A β-sheet poses an awkward chemical problem: a binder must fit an uneven surface of small and bulky side chains while accommodating the polar and charged groups among them. Here the sheet belongs to the ATP synthase epsilon chain from Desulfurobacteriaceae.

Target sequence: MAGKGIPAEMKLQLASATGKHYELTVKEVYVETDDGDLGVLPGHQPEFYRISAGFVSCRTADGEEVRKLVYNGFVQVEPDVVRIGVQEIYEPGEVDVEAVEREVAELKELLTSLGEEEEARRAEVEAEIARKEKLIRKAR

The starting design is a helical minibinder of 67 residues: DEEIFEEIIKAILKFIIKLIKKVRKALEKDDDDDDDSDEEIEELLKQIKFFLKILEHFLEYRRKRRQ

Structure prediction before any mutation:
């Protein structure tokens, strides 16, 4: 009696601000969030979390295992859908770690050029550095 | 237009509005000596800023697509 009051399956909607998008019918989703790892089954209560960098994993209705590394966004959980909107999506092993390390070095240099009066800008740069360093750690 | 992107934009906007409402409620509390209320407001504002930045990324993509 699948779907009687609680769906037997749910949708995973995943999109990046760079134009990648996926919609999958799944039985469960695992998402690494800033508030901890989240396992989602159909009928899960609504939730909303930040994602600095983390893996999104699921098994599709036809048995395929899907795993993506996502960067800088959010996950919205509803009983019948998990929506993930992020700046970028990578296949496992796709991250060019050296390029990200260069970006971190550039941001650290920028940070040294900002004065104390630029508190908001410094905080933004520091947060971006932290997110990119987390991406590097996840990509290894 | 891809529907998933519009749903994602709607989801983040809805959540930003929810956070703004929480800031308003925190400001309405009579709190003469509770540092936890001020810390709550600061954390909510940081979250709003984060999600606004994510929204900007999606709107930038949308704008580039419409060139």
């Amino acid at each position: 009696m699948a779907g009687k009051g609680i769906p037997a399956e749910m949708k995973l909607q995943l999109a990046s601000a760079t134009g990648k998008h996926y919609e999958l019918t799944v039985k469960e989703v695992y998402v690494e969030t800033d508030d901890g790892d989240l396992g989602v089954l159909p009928g899960h209560q609504p939730e909303f979390y930040r994602i600095s960098a983390g893996f999104v994993s699921c098994r599709t209705a036809d048995g395929e295992e899907v795993r993506k590394l996502v960067y800088n966004g959010f996950v919205q959980v509803e009983p019948d859908v998990v929506r993930i909107g992020v700046q970028e999506i990578y296949e496992p092993g796709e991250v060019d770690v050296e390029a990200v390390e260069r970006e971190v070095a550039e941001l650290k240099e920028l940070l040294t050029s900002l004065g104390e009066e630029e508190e908001a800008r410094r905080a933004e740069v520091e947060a971006e550095i932290a997110r990119k360093e987390k991406l590097i750690r996840k990509a290894r | 237009d891809e529907e998933i992107f519009e749903e994602i934009i709607k989801a983040i906007l809805k959540f930003i509005i929810k956070l703004i409402k929480k800031v308003r409620k925190a400001l309405e509390k009579d709190d003469d000596d509770d540092d936890d209320s001020d810390e709550e407001i600061e954390e909510l504002l940081k979250q709003i800023k984060f999600f606004l930045k994510i929204l900007e990324h999606f709107l930038e993509y949308r704008r580039k697509r419409r060139q």

All structures and binding effects here are computed predictions, so experiments might show something different. Each mutant is made from, and compared with, the reference, meaning the best design so far. Changes are always in the binder.

## Mutant 1: E7Y+Y61A

Problem: In helix 1, E7 forms a salt bridge with target R83; in helix 2, Y61 lies against target A17, T18 and G19. What does E7Y+Y61A do?

Solution: It ranks worse. Y7 touches target Q13 and R83 without the charge pairing, and A61 reaches only A17. Either loss could be responsible.

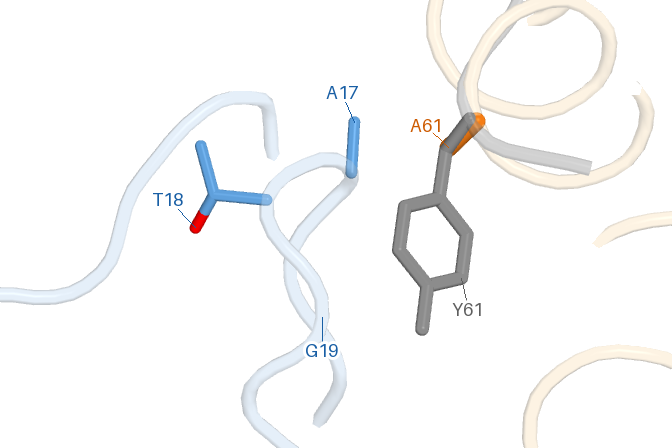
Y61A beside target A17, T18 and G19, with the old side chain gray, the new one orange and target residues blue. Each close-up shows one of several predicted models, with close polar atoms joined by dashes; the description keeps to bonds found in a majority of the models.

## Mutant 2: I12N

Problem: I12 in helix 1 rests on target F74. How does the polar change I12N fare?

Solution: It is predicted to be tolerated, but is not kept. N12 still meets F74, and binder E43 gains a salt bridge with target R50. This position may not require a hydrophobic residue.

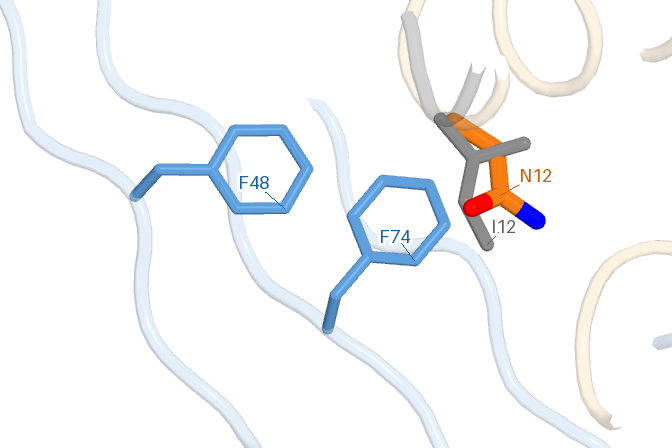
I12N with target F48 and F74.

## Mutant 3: F5Y

Problem: F5 in helix 1 contacts target A15, G19 and H21. What follows when F5Y adds a hydroxyl?

Solution: The mutant is a better predicted binder and becomes the reference. Y5 retains target A15 and H21 and hydrogen-bonds to the backbone of S16 and K20. The hydroxyl probably adds polar anchoring to a ring that already fits.

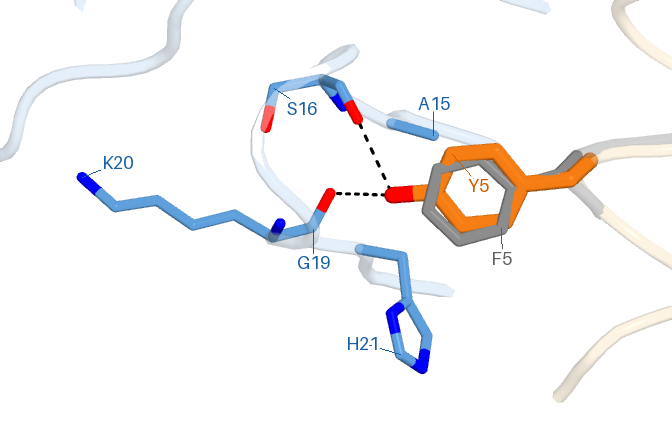
F5Y among target A15, S16, K20 and H21.

## Mutant 4: I8T

Problem: I8 in helix 1 sits among target A15, F74, R83 and G85. What is the effect of I8T?

Solution: The change is predicted to destabilize the complex. Of those partners, T8 keeps only F74. Smaller and more polar, threonine likely fills this space less well.

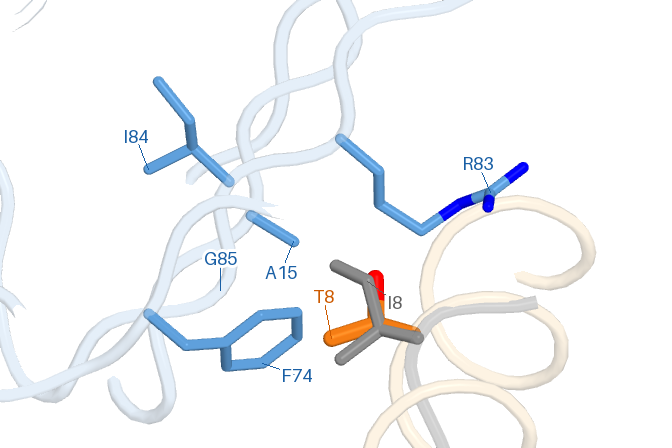
I8T near target A15, F74, R83 and G85.

## Mutant 5: A11L

Problem: A11 in helix 1 touches target F74. How does the larger side chain of A11L do?

Solution: It ranks far worse, and the binder cannot be placed reliably on the target. Leucine may be too bulky where the helix approaches the sheet.

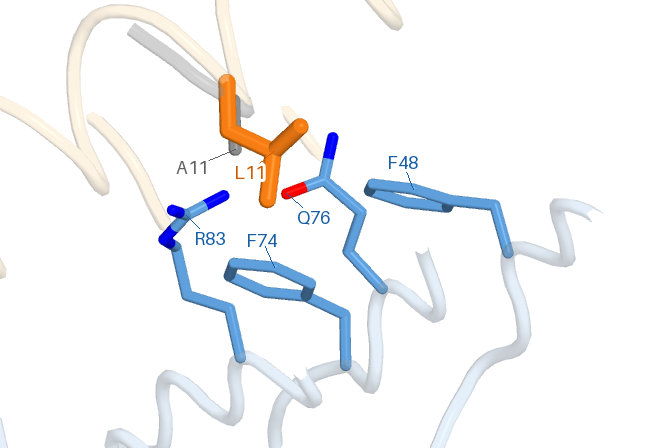
A11L overlaid on the reference pose, with target F48, F74, Q76 and R83.

## Mutant 6: I4M+F50A

Problem: I4 in helix 1 meets target Q13, while F50 in helix 2 meets target R50 and G73. What comes of I4M+F50A?

Solution: The pair is predicted to be advantageous, and both changes enter the reference. M4 spans target Q13 and E23, A50 only grazes target R50, and binder E7 loses its salt bridge. Methionine's reach or the removal of a bulky ring may help, but their effects cannot be separated.

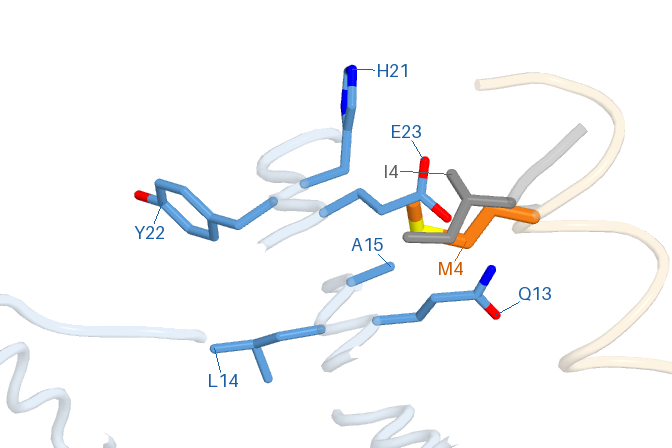
I4M alongside target Q13, H21 and E23.

## Mutant 7: Y5L+I12V

Problem: Y5 touches target A15, S16 and H21 and bonds to the nearby backbone; binder I12 touches target F74. Where does Y5L+I12V rank?

Solution: It is a far poorer predicted binder. V12 still reaches F74, but L5 has no lasting contact with the target. Losing tyrosine's ring and hydroxyl is the likelier cause, though neither change is tested alone.

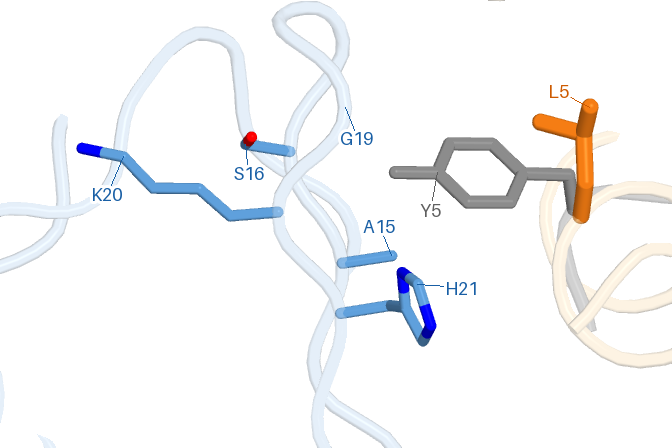
Y5L with target A15, S16, K20 and H21.

## Mutant 8: F15V+Y61K

Problem: F15 in helix 1 leans on target F48, and binder Y61 covers target A17, T18 and G19. What happens with F15V+Y61K?

Solution: The pair is predicted to be very damaging. V15 still touches F48, K61 keeps only A17, and binder I8 loses target A15 and R83. One or both rings may help seat the helices.

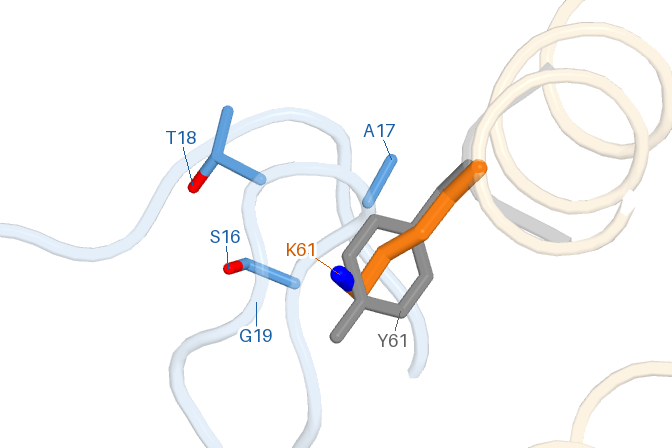
Y61K next to target S16, A17, T18 and G19.

## Mutant 9: E7A+H57Q

Problem: E7 now simply rests against target R83, and H57 in helix 2 against target Q87. How does E7A+H57Q compare?

Solution: It ranks about the same, so the reference stands. A7 and Q57 keep those respective partners, suggesting that neither the charge nor the ring is essential here.

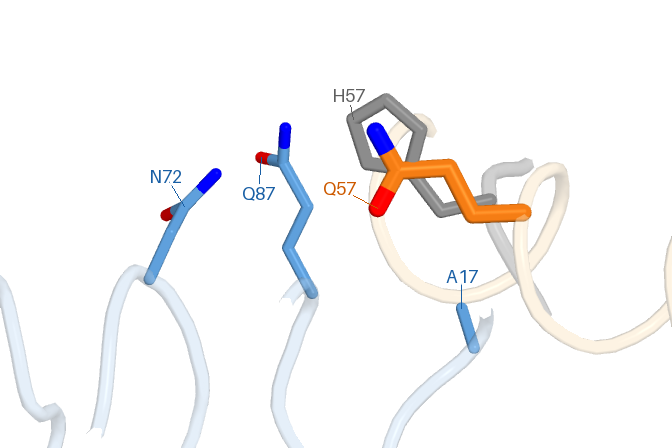
H57Q near target A17, N72 and Q87.

## Mutant 10: Y5R

Problem: Y5 lies on target A15, S16 and H21 and hydrogen-bonds to the S16 and K20 backbone. What does another hydrogen-bond donor, Y5R, bring?

Solution: It is predicted to destabilize the complex greatly. R5 bonds to the backbone of target S16, G19 and K20 and touches G19, but leaves A15 and H21. Hydrogen bonds apparently cannot replace the ring's packing.

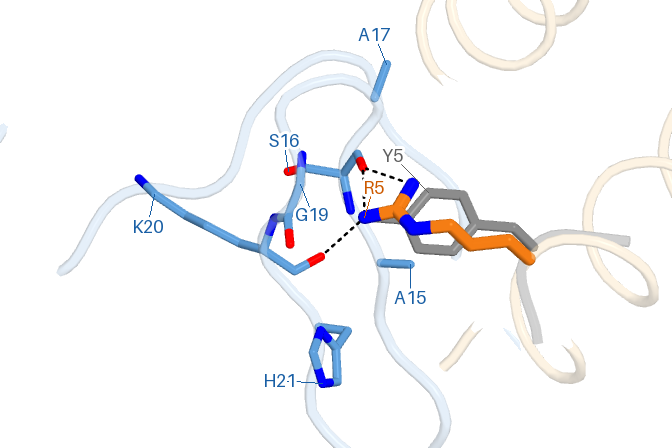
Y5R among target A15, S16, G19, K20 and H21.

## Mutant 11: H57N+F58V

Problem: In helix 2, H57 meets target Q87, and F58 spreads over target A15, S16, A17, G85 and V86. What does H57N+F58V do?

Solution: This mutant ranks far worse, with no dependable bound arrangement. Since position 57 accepts glutamine in mutant 9, suspicion falls on shrinking F58, although asparagine may contribute.

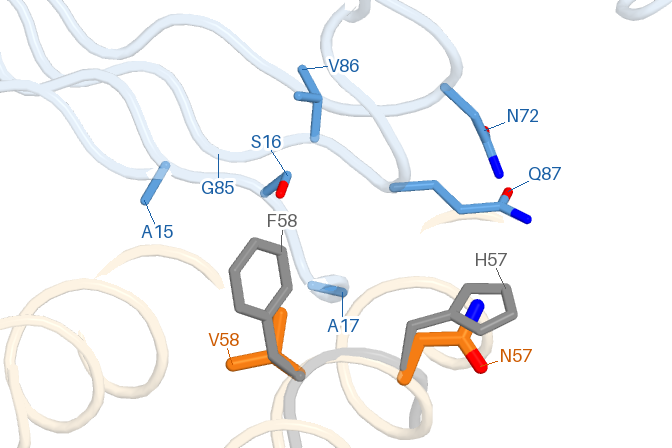
H57N+F58V overlaid on the reference pose, with target A15, A17, G85, V86 and Q87.

## Mutant 12: E42K

Problem: E42 in helix 2 has no persistent target contact. What is the effect of reversing its charge with E42K?

Solution: The change is predicted to be neutral and is not kept. K42 also lacks a steady partner, which probably explains the indifference.

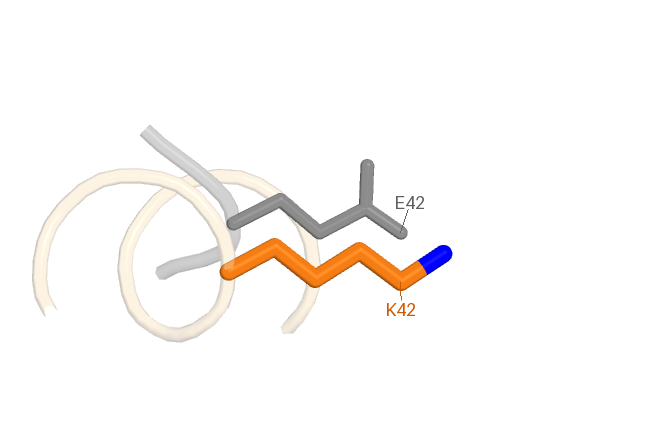
E42K, with no target residue near enough to draw.

## Mutant 13: M4F

Problem: M4 lies along target Q13 and E23. How does the aromatic change M4F fare?

Solution: The result is a much poorer predicted binder. F4 touches target Q13 and H21, and binder I8 loses target A15 and R83, although binder E7 regains its salt bridge. A rigid ring may shift helix 1 in a way that isoleucine and methionine do not.

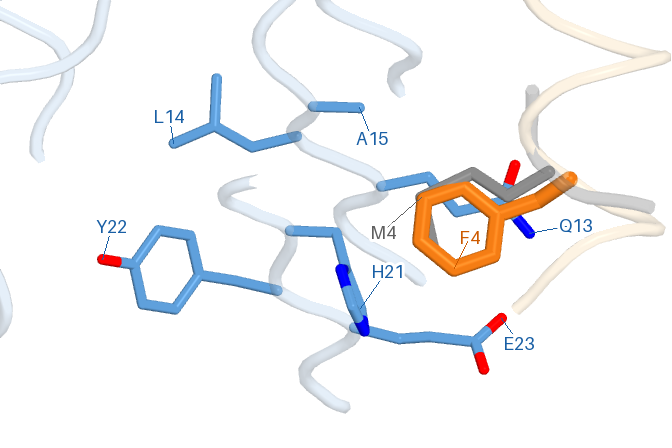
M4F beside target Q13, A15, H21 and E23.

## Mutant 14: F51L

Problem: F51 in helix 2 contacts target F48, R50 and F74. What follows from F51L?

Solution: It is predicted to stabilize the complex and joins the reference. L51 keeps only target R50, but binder A11, K14 and F15 gain contacts with target Q76, F48 and Y49, respectively. The smaller residue may let helix 1 settle closer.

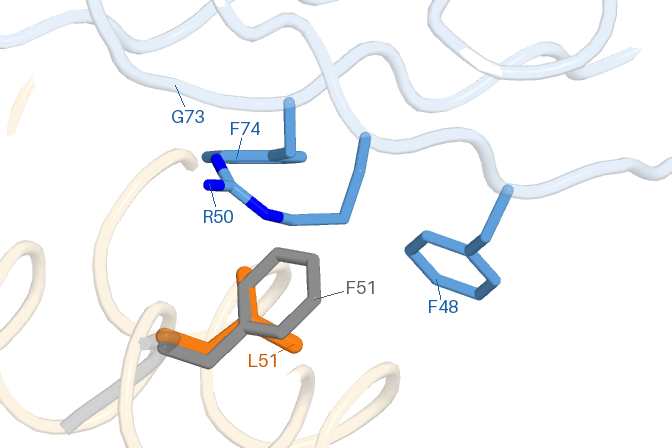
F51L with target F48, R50, G73 and F74.

## Mutant 15: I54V

Problem: I54 in helix 2 sits over target N72 and G73. What happens when I54V removes one carbon?

Solution: The ranking hardly moves, and the reference keeps isoleucine. V54 touches the same residues, so the extra carbon seems dispensable.

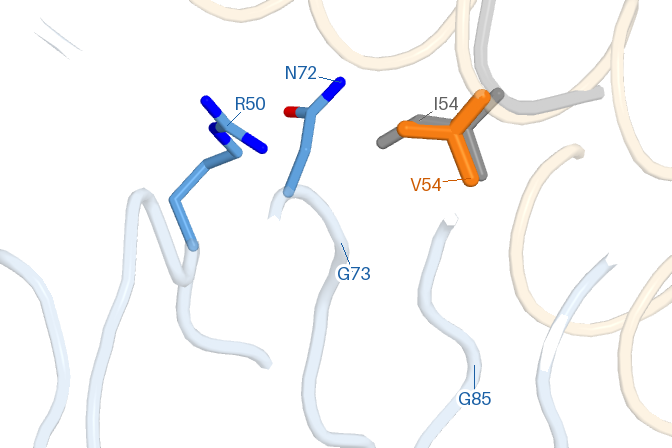
I54V near target R50, N72, G73 and G85.

## Mutant 16: K10P

Problem: K10 in helix 1 has no regular partner on the target. Where does K10P rank?

Solution: It ranks worse. P10 has no partner either, but contacts shift at the binder's N-terminus and binder A11 loses target Q76. Proline lacks a backbone NH and probably distorts the helix.

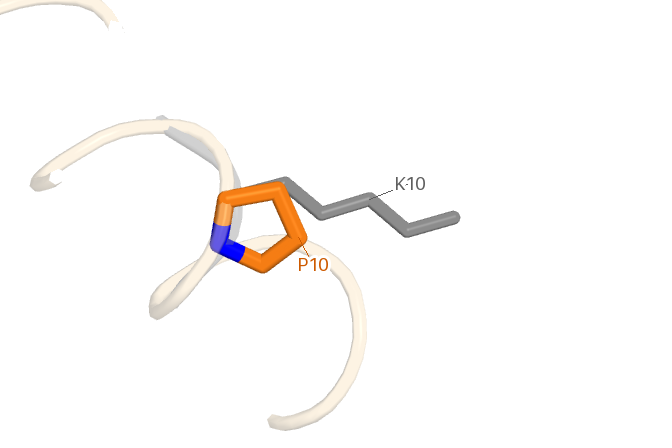
K10P, with no target residue within drawing range.

## Mutant 17: F58M

Problem: F58 covers target A15, S16, A17, G85 and V86. How does the flexible side chain of F58M compare?

Solution: The change is predicted to be damaging. M58 reaches only A17. A broad ring likely covers this patch of mostly small residues better, consistent with the valine result in mutant 11.

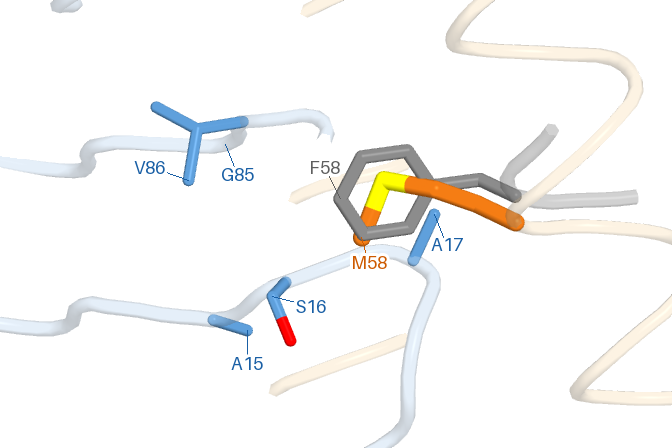
F58M against target A15, S16, A17, G85 and V86.

## Mutant 18: E7F+K14Y

Problem: In helix 1, E7 touches target R83 and K14 touches target F48. What comes of E7F+K14Y?

Solution: It is a far poorer predicted binder, and its placement is uncertain. The rings may crowd the interface, but there are no trustworthy contacts to explain the result.

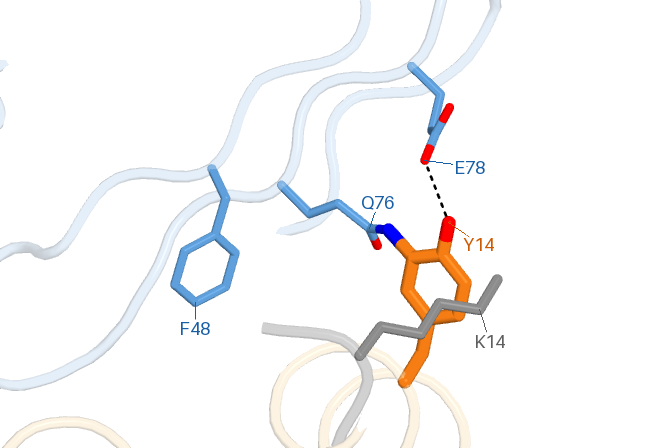
K14Y near target F48, Q76 and E78.

## What the target wants

The best design is mutant 14, which carries I4M+F5Y+F50A+F51L. It ranks far better than the start, and its interface is predicted with confidence.

Final sequence: DEEMYEEIIKAILKFIIKLIKKVRKALEKDDDDDDDSDEEIEELLKQIKALLKILEHFLEYRRKRRQ

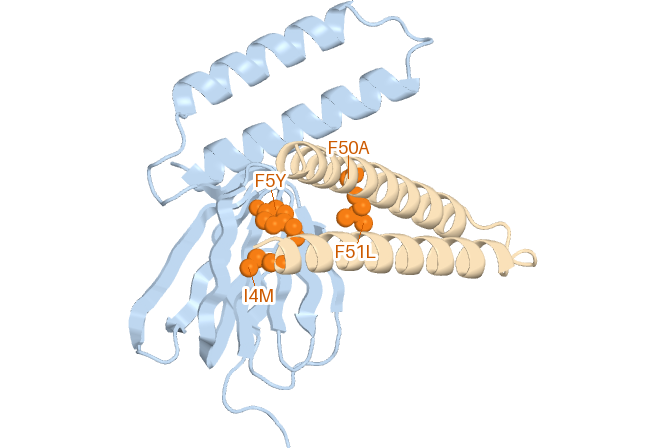
The final complex, with the target pale blue, the binder pale orange and side chains that differ from the start as orange spheres.

The predictions favor an interface built on binder positions 5, 8 and 58. Tyrosine at 5 combines ring packing on target A15 and H21 with backbone hydrogen bonds. Hydrophobic isoleucine at 8 fills the space beside target F74, and phenylalanine at 58 covers the patch around target A17 and G85.

Around this core, they favor small alanine at 11, leucine over phenylalanine at 51, and methionine at 4 together with alanine at 50. The rings at 15 and 61 seem worth keeping, though that evidence comes from paired changes. Positions 12, 42, 54 and 57 allow some variation.

The predictions argue against removing the ring at 5 or 58, placing a small polar residue at 8, enlarging 11 or putting proline within helix 1. They also disfavor a ring at 4, or rings at 7 and 14 together.